# Tuning a minibinder for a Klebsiella tetratricopeptide repeat protein

The target is a tetratricopeptide repeat protein from Klebsiella.

Target sequence: MANSRVYYTSCDCYSTTSDRDSQLSKLKAAGENGDVEAQYALGLMYLYGEILDVDYQQAKIWYEKAAAQNDAQAQFELGVMNERGEGGNINTGQAITWFGLACKNGHKEGCKCQEYLLKSKGISE

Starting binder sequence: EEEEEEEEEEVERILEEGKRLMEEAKKKGSESAMLSIHRSFPSAVRSYPQNIARRGMRRMNRVFYKELQ

Structure prediction before any mutation:
């Protein structure tokens, strides 16, 4: 427990709300301006939480922005989210599509996941 | 139960390495390095049980945000 910022109010996870909002606003602004790294980072923050509350819909929005810029890792994460039903119903067909796109853009695990799902559904392509 | 604790310790070690790298990137003033470390963490822990991996990712989100300030 760090006491350097708010010694008498407890741990550093309770930094002022204005400080958090300012840094988050900067990250969101970068993402809105097309910064693919910021878009991916926002996706991780909404998907797993801690600083932000978990929000699968927001995670999808940010990952989709990055995926639209051909970020293979974001495309892979969208595949995972669809396979797990995070932010909606499980959609294996959509997951296969996202994994395939990630694979096409160089994501090796995306290739493996697409192949696995196609095989498990009995689809020959 | 004890196997699950060992897996948690392994993820903890991965997290500590990520934290060290993040602090180094912060000291060098490389925001791009911090972003790269943050985005690499899911792949590093994906092979572990989902509850353990997700807890690790929450902690990495906190590490990332703390160093971003």
């Amino acid at each position: 427990m760090a006491n350097s910022r708010v010694y008498y109010t407890s741990c550093d996870c309770y930094s002022t709300t204005s400080d958090r909002d300012s840094q988050l606003s900067k990250l969101k602004a970068a993402g809105e301006n097309g910064d693919v790294e910021a878009q991916y980072a926002l996706g991780l923050m909404y998907l797993y939480g801690e600083i932000l509350d978990v929000d699968y819909q927001q995670a999808k929005i940010w990952y989709e922005k990055a995926a639209a810029q051909n970020d293979a890792q974001a495309q892979f994460e969208l595949g995972v989210m669809n396979e797990r039903g995070e932010g909606g119903n499980i959609n294996t067909g959509q997951a296969i599509t996202w994994f395939g796109l990630a694979c096409k853009n160089g994501h090796k695990e995306g290739c493996k996941c697409q192949e696995y799902l196609l095989k498990s559904k009995g689809i020959s392509e | 139960e004890e196997e699950e604790e060992e897996e948690e310790e392994e993820v903890e070690r991965i997290l500590e390495e990520g934290k060290r790298l993040m602090e180094e990137a912060k000291k060098k003033g490389s925001e791009s390095a911090m972003l790269s470390i943050h985005r690499s963490f899911p792949s590093a822990v994906r092979s572990y049980p989902q509850n353990i991996a997700r807890r690790g990712m929450r902690r990495m989100n906190r590490v990332f945000y703390k160093e971003l300030q």

All structures and binding changes here are computed, coming from a model's assessment of each variant's interface rather than from measurement.

## 1. How does L35H/R54H compare with the starting design?

L35, in the binder's second helix, rests against target E37. R54, in its third, lies on target Y48, forms a salt bridge with E86 and hydrogen bonds to Y56 and the L47 backbone, though it is also near the target's positive R84.

Predicted affinity falls sharply, and the starting sequence remains the working design. The model cannot place the mutant reliably. Histidine is shorter than arginine and mostly uncharged, so it probably cannot maintain the link to target E86, but either substitution could be responsible.

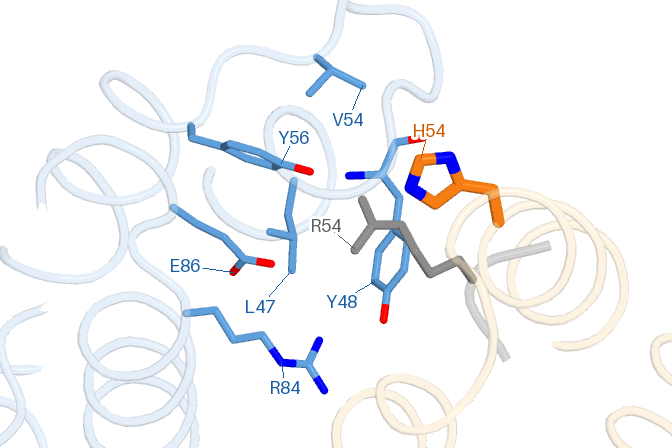
R54H near target L47, Y48, Y56, R84 and E86, with the old side chain gray, the new one orange and target residues blue. Only one of the repeated predictions is pictured each time, with dashes for its possible hydrogen bonds; the text counts only contacts that most of the models share.

## 2. What does R58A/R62L/Q69H do?

In the binder's third helix, R58 lies against target Y48, while R62 contacts target I51 and pairs with target E50. The terminal Q69 only grazes target Q23.

This mutant underperforms badly in silico and is set aside. No dependable complex emerges. Removing both arginines strips reach and positive charge from beside an acidic target loop, a plausible cost, although Q69H may also contribute.

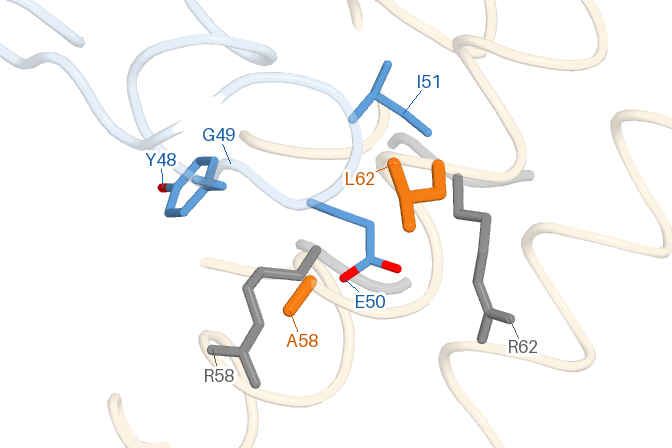
R62L and R58A, overlaid on the earlier pose, beside target Y48, G49, E50 and I51.

## 3. How does L35M/R46P/Y65F fare?

Binder L35 touches target E37. R46, in a binder loop, leans on target F76 and pairs with E77. Y65, late in the third helix, nestles among target R20, Q23, L24 and I51 and hydrogen bonds to the R20 backbone.

The combination is predicted to be strongly deleterious, so it is dropped. Its binding position is uncertain. Phenylalanine lacks tyrosine's hydrogen-bonding hydroxyl and proline restricts the loop's backbone; either might matter, as might the more flexible methionine.

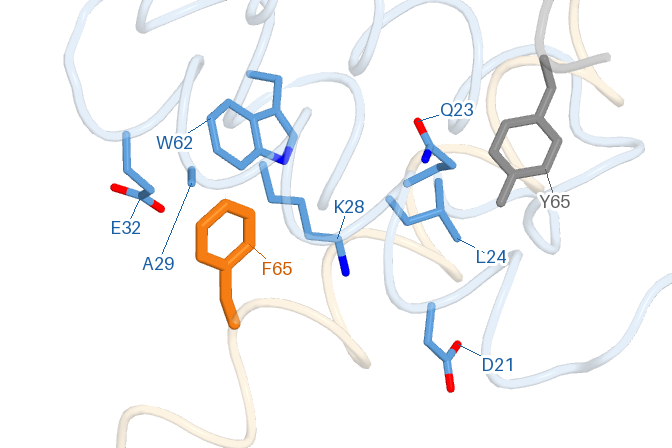
Y65F, superimposed on the earlier pose, with target residues including D21, Q23 and L24.

## 4. What follows from P42A/R58Y?

P42, in the binder's second helix, sits against target L44, and binder R58 against target Y48.

Predicted affinity is essentially unchanged, and the working design stays. A42 still meets target L44, while Y58 lies along target G49 and E50, hydrogen bonding to the latter. Binder R54 loses both its salt bridge to target E86 and its unfavorable proximity to R84. Gains and losses may cancel, and neither original side chain appears indispensable.

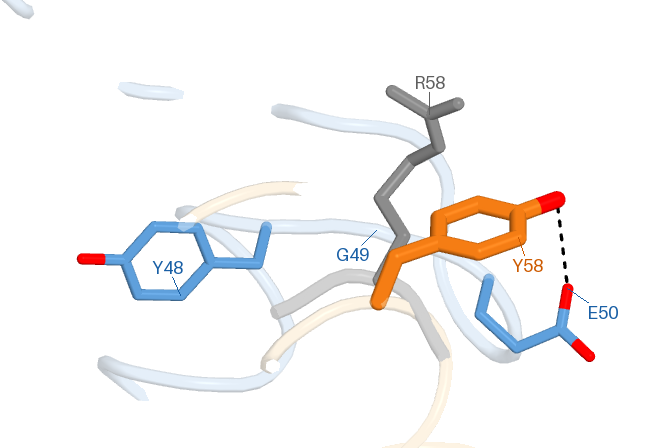
R58Y next to target Y48, G49 and E50.

## 5. What is the effect of R62Y/Y65W?

Binder R62 pairs with target E50 and touches I51. One turn along, Y65 occupies the patch formed by target R20, Q23, L24 and I51.

The pair is predicted to be neutral and is not adopted. Y62 keeps contact with target E50, and binder R58 takes over the salt bridge. W65 loses the backbone hydrogen bond but covers the same patch plus target M45. The neighboring arginine and the larger ring plausibly compensate for what is removed.

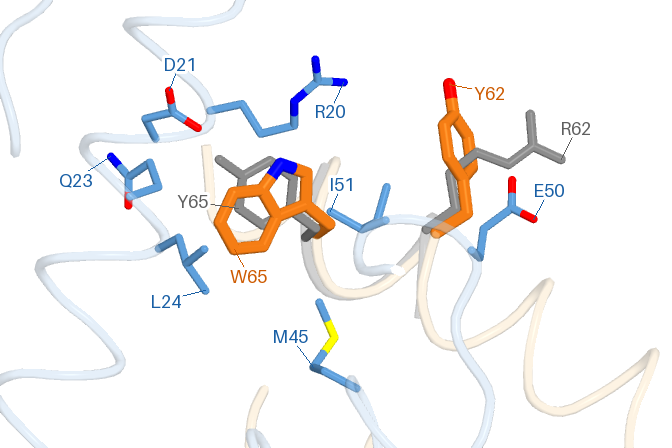
Y65W and R62Y among target R20, Q23, L24, M45, E50 and I51.

## 6. What happens with L68S alone?

L68, at the end of the binder's third helix, makes only glancing contact with target Q23.

The mutant comes out far behind in the prediction and is discarded. The model finds no convincing way to dock it. So faint a contact does not explain the loss; perhaps a large hydrophobic residue supports the helix end or the binder's own packing in a way that small, polar serine cannot.

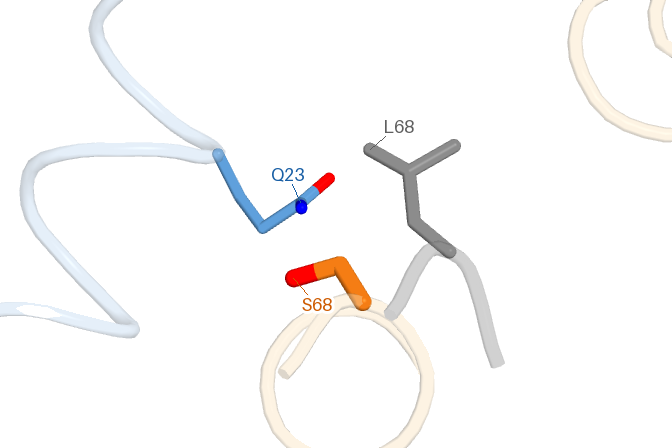
L68S, placed on the earlier pose, near target Q23.

## 7. Where does L35V/N61Y land?

Binder L35 meets target E37. N61, midway along the third helix, touches target M45 and hydrogen bonds to the backbone at L44 and G49.

Predicted affinity drops steeply, leaving the working design as it is. No trustworthy arrangement is found. Asparagine's compact amide can both donate and accept hydrogen bonds, and a bulky ring probably cannot fit the same site, though the shorter V35 may share the blame.

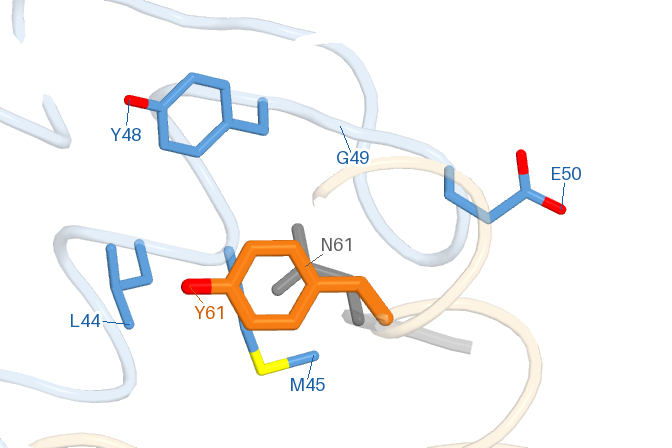
N61Y, mapped onto the earlier pose, by target L44, M45, Y48, G49 and E50.

## 8. What does I14L do?

I14 belongs to the binder's first helix and has no persistent contact with the target.

The mutant outperforms the working design in silico and replaces it. L14 makes no lasting target contact either, so the interface offers no explanation. Leucine generally suits helices better than isoleucine and might steady the binder's fold.

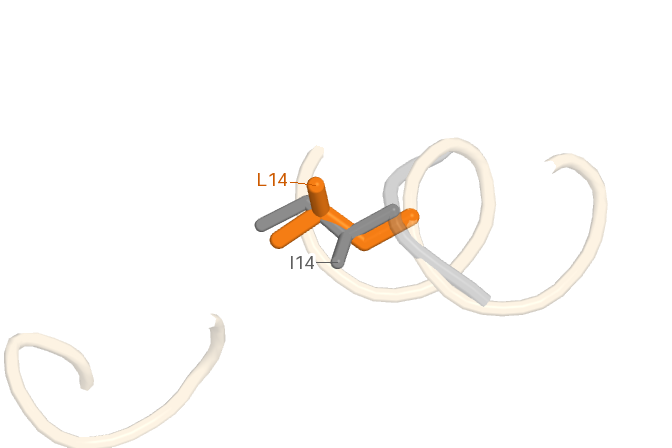
I14L, with no target residue near enough to be drawn.

## 9. How does P42R/Q50E compare?

Binder P42 rests on target L44. Q50, early in the third helix, just brushes target R84 and E86.

Predicted affinity rises, and both substitutions join I14L in the working design. R42 keeps the contact with target L44, lies against and hydrogen bonds to Y48, and forms a salt bridge with E77. Binder E50 pairs with target R84. Elsewhere, binder S43 gains a hydrogen bond to target Q73, while binder R54 loses its bond to the target L47 backbone. Each new charge meets an opposite one, which likely helps, but their shares cannot be separated.

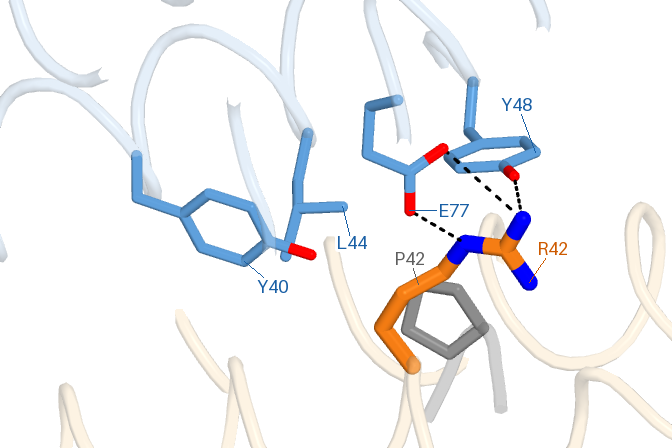
P42R with target Y40, L44, Y48 and E77.

## 10. What comes of H38Y/N61D/F64K?

H38, in the binder's second helix, contacts target A41 and L44. In the third helix, N61 bonds to the target backbone at L44 and G49, and F64 covers target L27, A41 and M45.

The mutant trails far behind in the prediction and is not kept. Its placement is unresolved. Aspartate cannot donate hydrogen bonds as asparagine does, lysine brings charge to a hydrophobic surface, and tyrosine adds bulk. Any of these could disrupt the center of the interface.

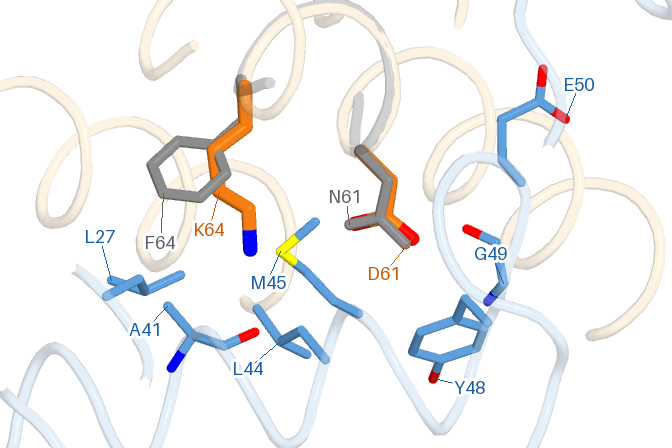
N61D and F64K, overlaid on the earlier pose, near target L27, A41, L44, M45 and G49.

## 11. What is the result of R46V/A53K/E67A?

The binder's loop residue R46 touches target F76 and pairs with E77. A53 and E67, both in the third helix, have no consistent target partners.

This mutant comes out ahead in the prediction and becomes the working design. V46 sits against target F76 and E109, K53 approaches the like-charged target R84, and A67 remains out of contact. Valine may suit the aromatic F76, with binder R42 already pairing with target E77. Still, the contacts explain the gain poorly, and no single substitution can take the credit.

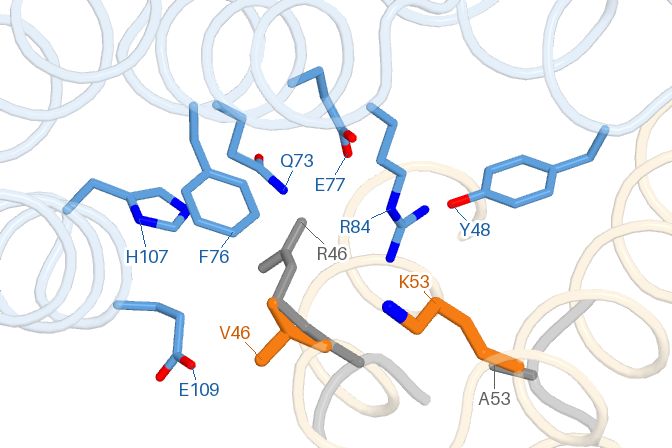
R46V and A53K amid target Y48, F76, E77, R84 and E109.

## 12. How does H38V/R39K/R42Y perform?

All three sites are in the binder's second helix. H38 touches target A41 and L44. R39 bridges to target E37 and D71, lies on Y40 and hydrogen bonds to Q73. R42 engages target L44, Y48 and E77.

The set is predicted to be highly deleterious and is abandoned. The model settles on no credible complex. Lysine retains the charge at 39 but lacks arginine's broad, flat bonding group, so it may not hold that network together. The changes at 38 and 42 could add to the damage.

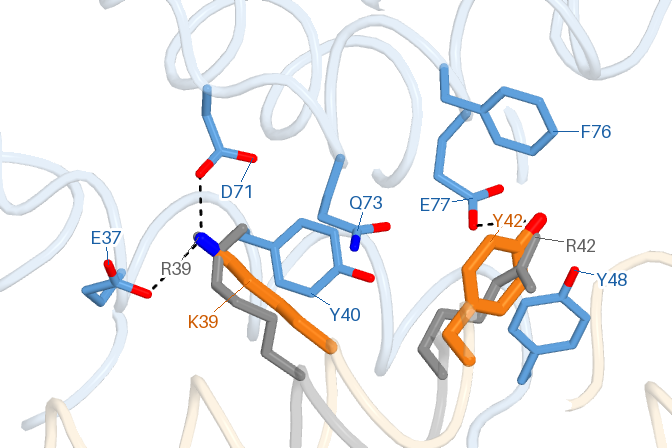
R39K and R42Y with target E37, Y40, Y48, D71, Q73 and E77.

## 13. What does E50I/F64W/Y65F change?

Along the binder's third helix, E50 pairs with target R84, F64 covers target A41 and M45, and Y65 contacts target R20, L24 and I51.

Predicted affinity falls a long way, and the working design stands. The binder shifts: I50 moves onto target F76 and V80, W64 onto L27, E37 and A41, and F65 touches Q23, L24 and I51 without bonding to R20. Binder H38 leaves target A41 and L44, and binder R39 leaves target Y40. The larger ring at 64 or the lost salt bridge might drive this displacement, which appears costly despite the new hydrophobic contacts.

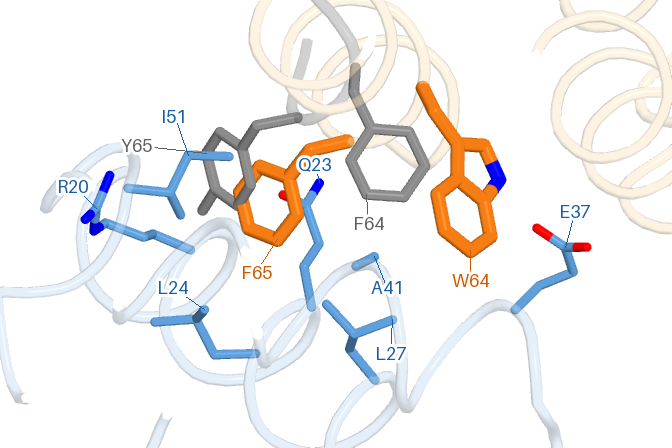
Y65F and F64W near target R20, Q23, L24, L27, E37, A41 and I51.

## 14. How does H38M/R42A/S43E turn out?

In the binder's second helix, H38 contacts target A41 and L44, R42 reaches target L44, Y48 and E77, and S43 hydrogen bonds to target Q73.

The mutant draws level in silico and is not carried forward. M38 retains target L44, A42 touches Y40 and L44, and E43 hydrogen bonds to Q73 and H107. These contacts may offset the lost salt bridge to target E77. Arginine at 42 is therefore dispensable, at least in this combination.

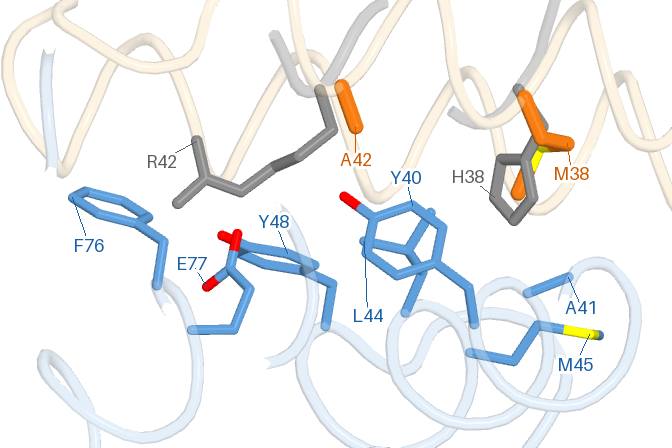
R42A and H38M beside target Y40, A41, L44, Y48 and E77.

## 15. What difference does E50D make?

Binder E50 lies against target R84 and forms a salt bridge with it.

Predicted affinity holds steady, and the working design keeps glutamate. The shorter D50 no longer lies along target R84 but preserves the salt bridge, suggesting that charge matters more than length here.

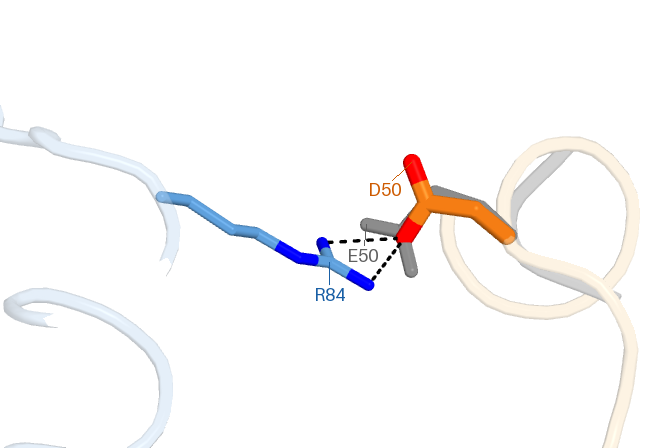
E50D facing target R84.

## 16. What happens with L35K/R42K/Y65D?

Binder L35 touches target E37, R42 engages target L44, Y48 and E77, and Y65 sits among target R20, L24 and I51.

The mutant underperforms by a wide margin in silico and is passed over. Its docking is too uncertain to interpret. Y65D is a natural suspect, since it replaces an aromatic ring with a small charged group beside hydrophobic residues, but neither lysine is cleared.

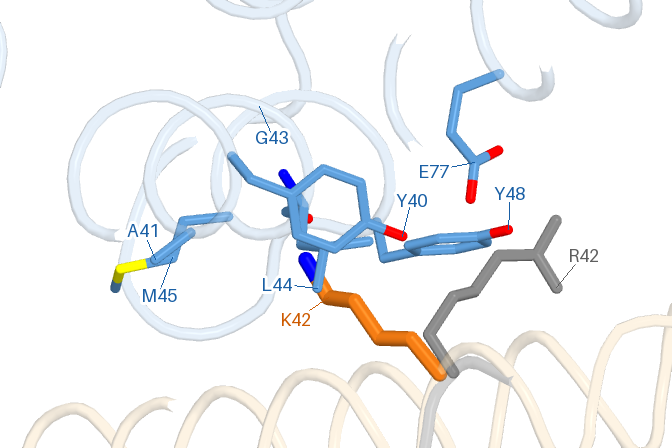
R42K, superimposed on the earlier pose, near target Y40, L44, Y48 and E77.

## 17. What is the effect of R39E/R42L/R62L?

Each of these binder arginines has acidic target partners: R39 pairs with E37 and D71, R42 with E77, and R62 with E50.

Predicted affinity plunges, so the arginines stay. No reliable binding mode appears. Positions 42 and 62 have each lost arginine in neutral mutants, which casts suspicion on R39E and its likely repulsion from target E37 and D71. The combined loss of positive charge, or the leucines themselves, could also be at fault.

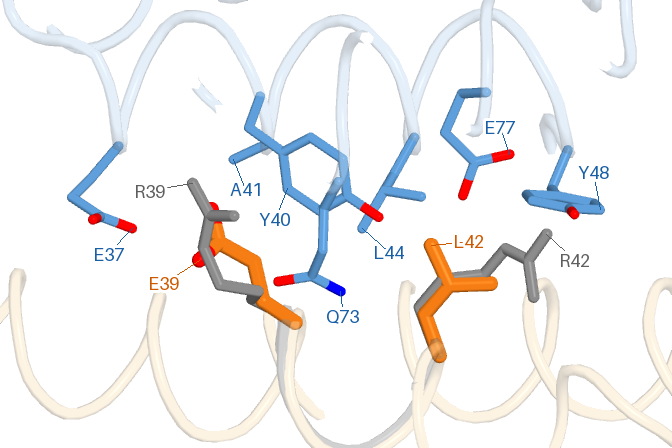
R39E and R42L, placed on the earlier pose, with target E37, Y40, L44, Y48, Q73 and E77.

## 18. How does K53Y/L68F fare?

Binder K53 sits near the similarly charged target R84, and binder L68 skims target Q23.

The prediction is about even, and neither substitution is retained. Y53 lies on target Y48 and hydrogen bonds to R84. F68 contacts target K26 and L27, with a backbone hydrogen bond to K26, while binder F64 loses target A41. The added contacts bring no net predicted gain, but the tolerance of F68, unlike S68, fits a preference for hydrophobic bulk there.

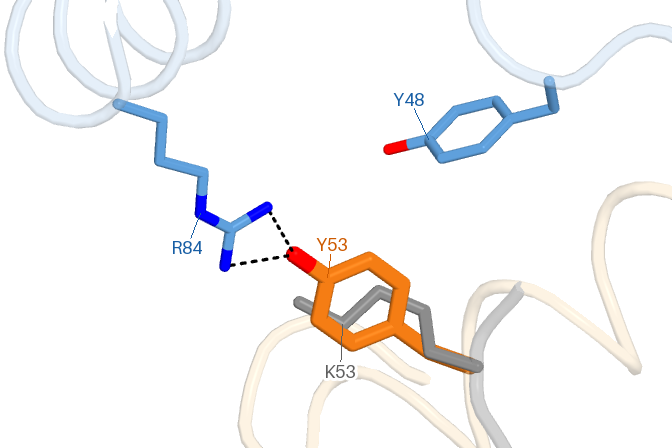
K53Y alongside target Y48 and R84.

## 19. What does L35I do?

Binder L35, in the second helix, rests against target E37.

The substitution is predicted to be neutral, and leucine stays. I35 keeps the same partner, probably because it matches leucine in size and hydrophobicity. Farther away, binder Y65 trades its contact and hydrogen bond with target R20 for equivalents with D21.

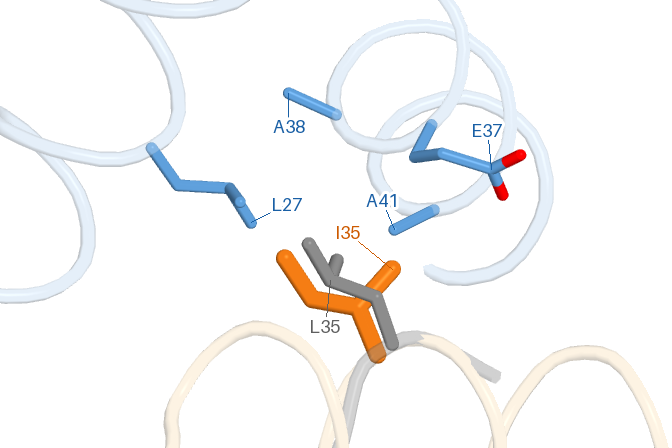
L35I near target L27, E37, A38 and A41.

## The resulting design

The best design, from mutant 11, carries I14L/P42R/R46V/Q50E/A53K/E67A. It far outperforms the starting design in silico, and its interface is modelled with confidence.

Final binder sequence: EEEEEEEEEEVERLLEEGKRLMEEAKKKGSESAMLSIHRSFRSAVVSYPENIKRRGMRRMNRVFYKALQ

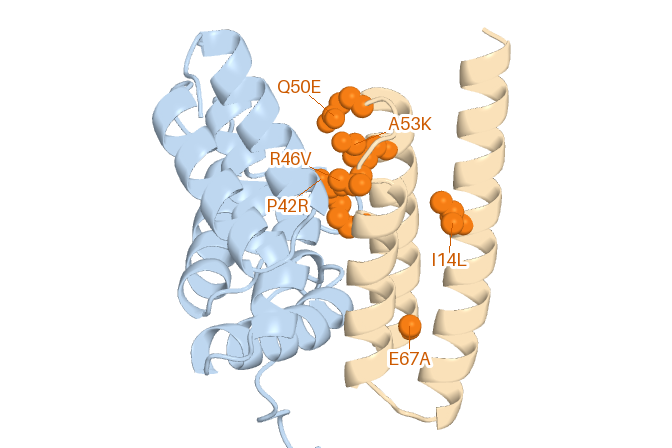
The whole final complex, with the target pale blue, the binder pale orange and side chains that differ from the start as orange spheres.

## What this target wants from a binder

The predictions favor a hydrophobic center, with binder H38, M57 and F64 covering target A41, L44, M45 and Y48, and N61 bonding to the adjacent target backbone. They favor keeping asparagine at 61, phenylalanine at 64 and tyrosine or tryptophan at 65. Position 35 accepts leucine or isoleucine, and 38 can take methionine. Some of these preferences rest only on combined substitutions.

Around that center, the models favor complementary charges: binder R39 against target E37 and D71, an acidic residue at binder 50 against target R84, and an arginine within reach of target E50. Binder R42 and R54 add links to target E77 and E86, though each link can be lost in a neutral mutant. Valine at binder 46 fits beside target F76.

The predictions argue against charged residues at 61, 64 or 65, reversing the charge at 39, and removing several interface arginines together. They also reward attention to sites with little or no target contact, favoring leucine at 14 and a large hydrophobic side chain over serine at 68.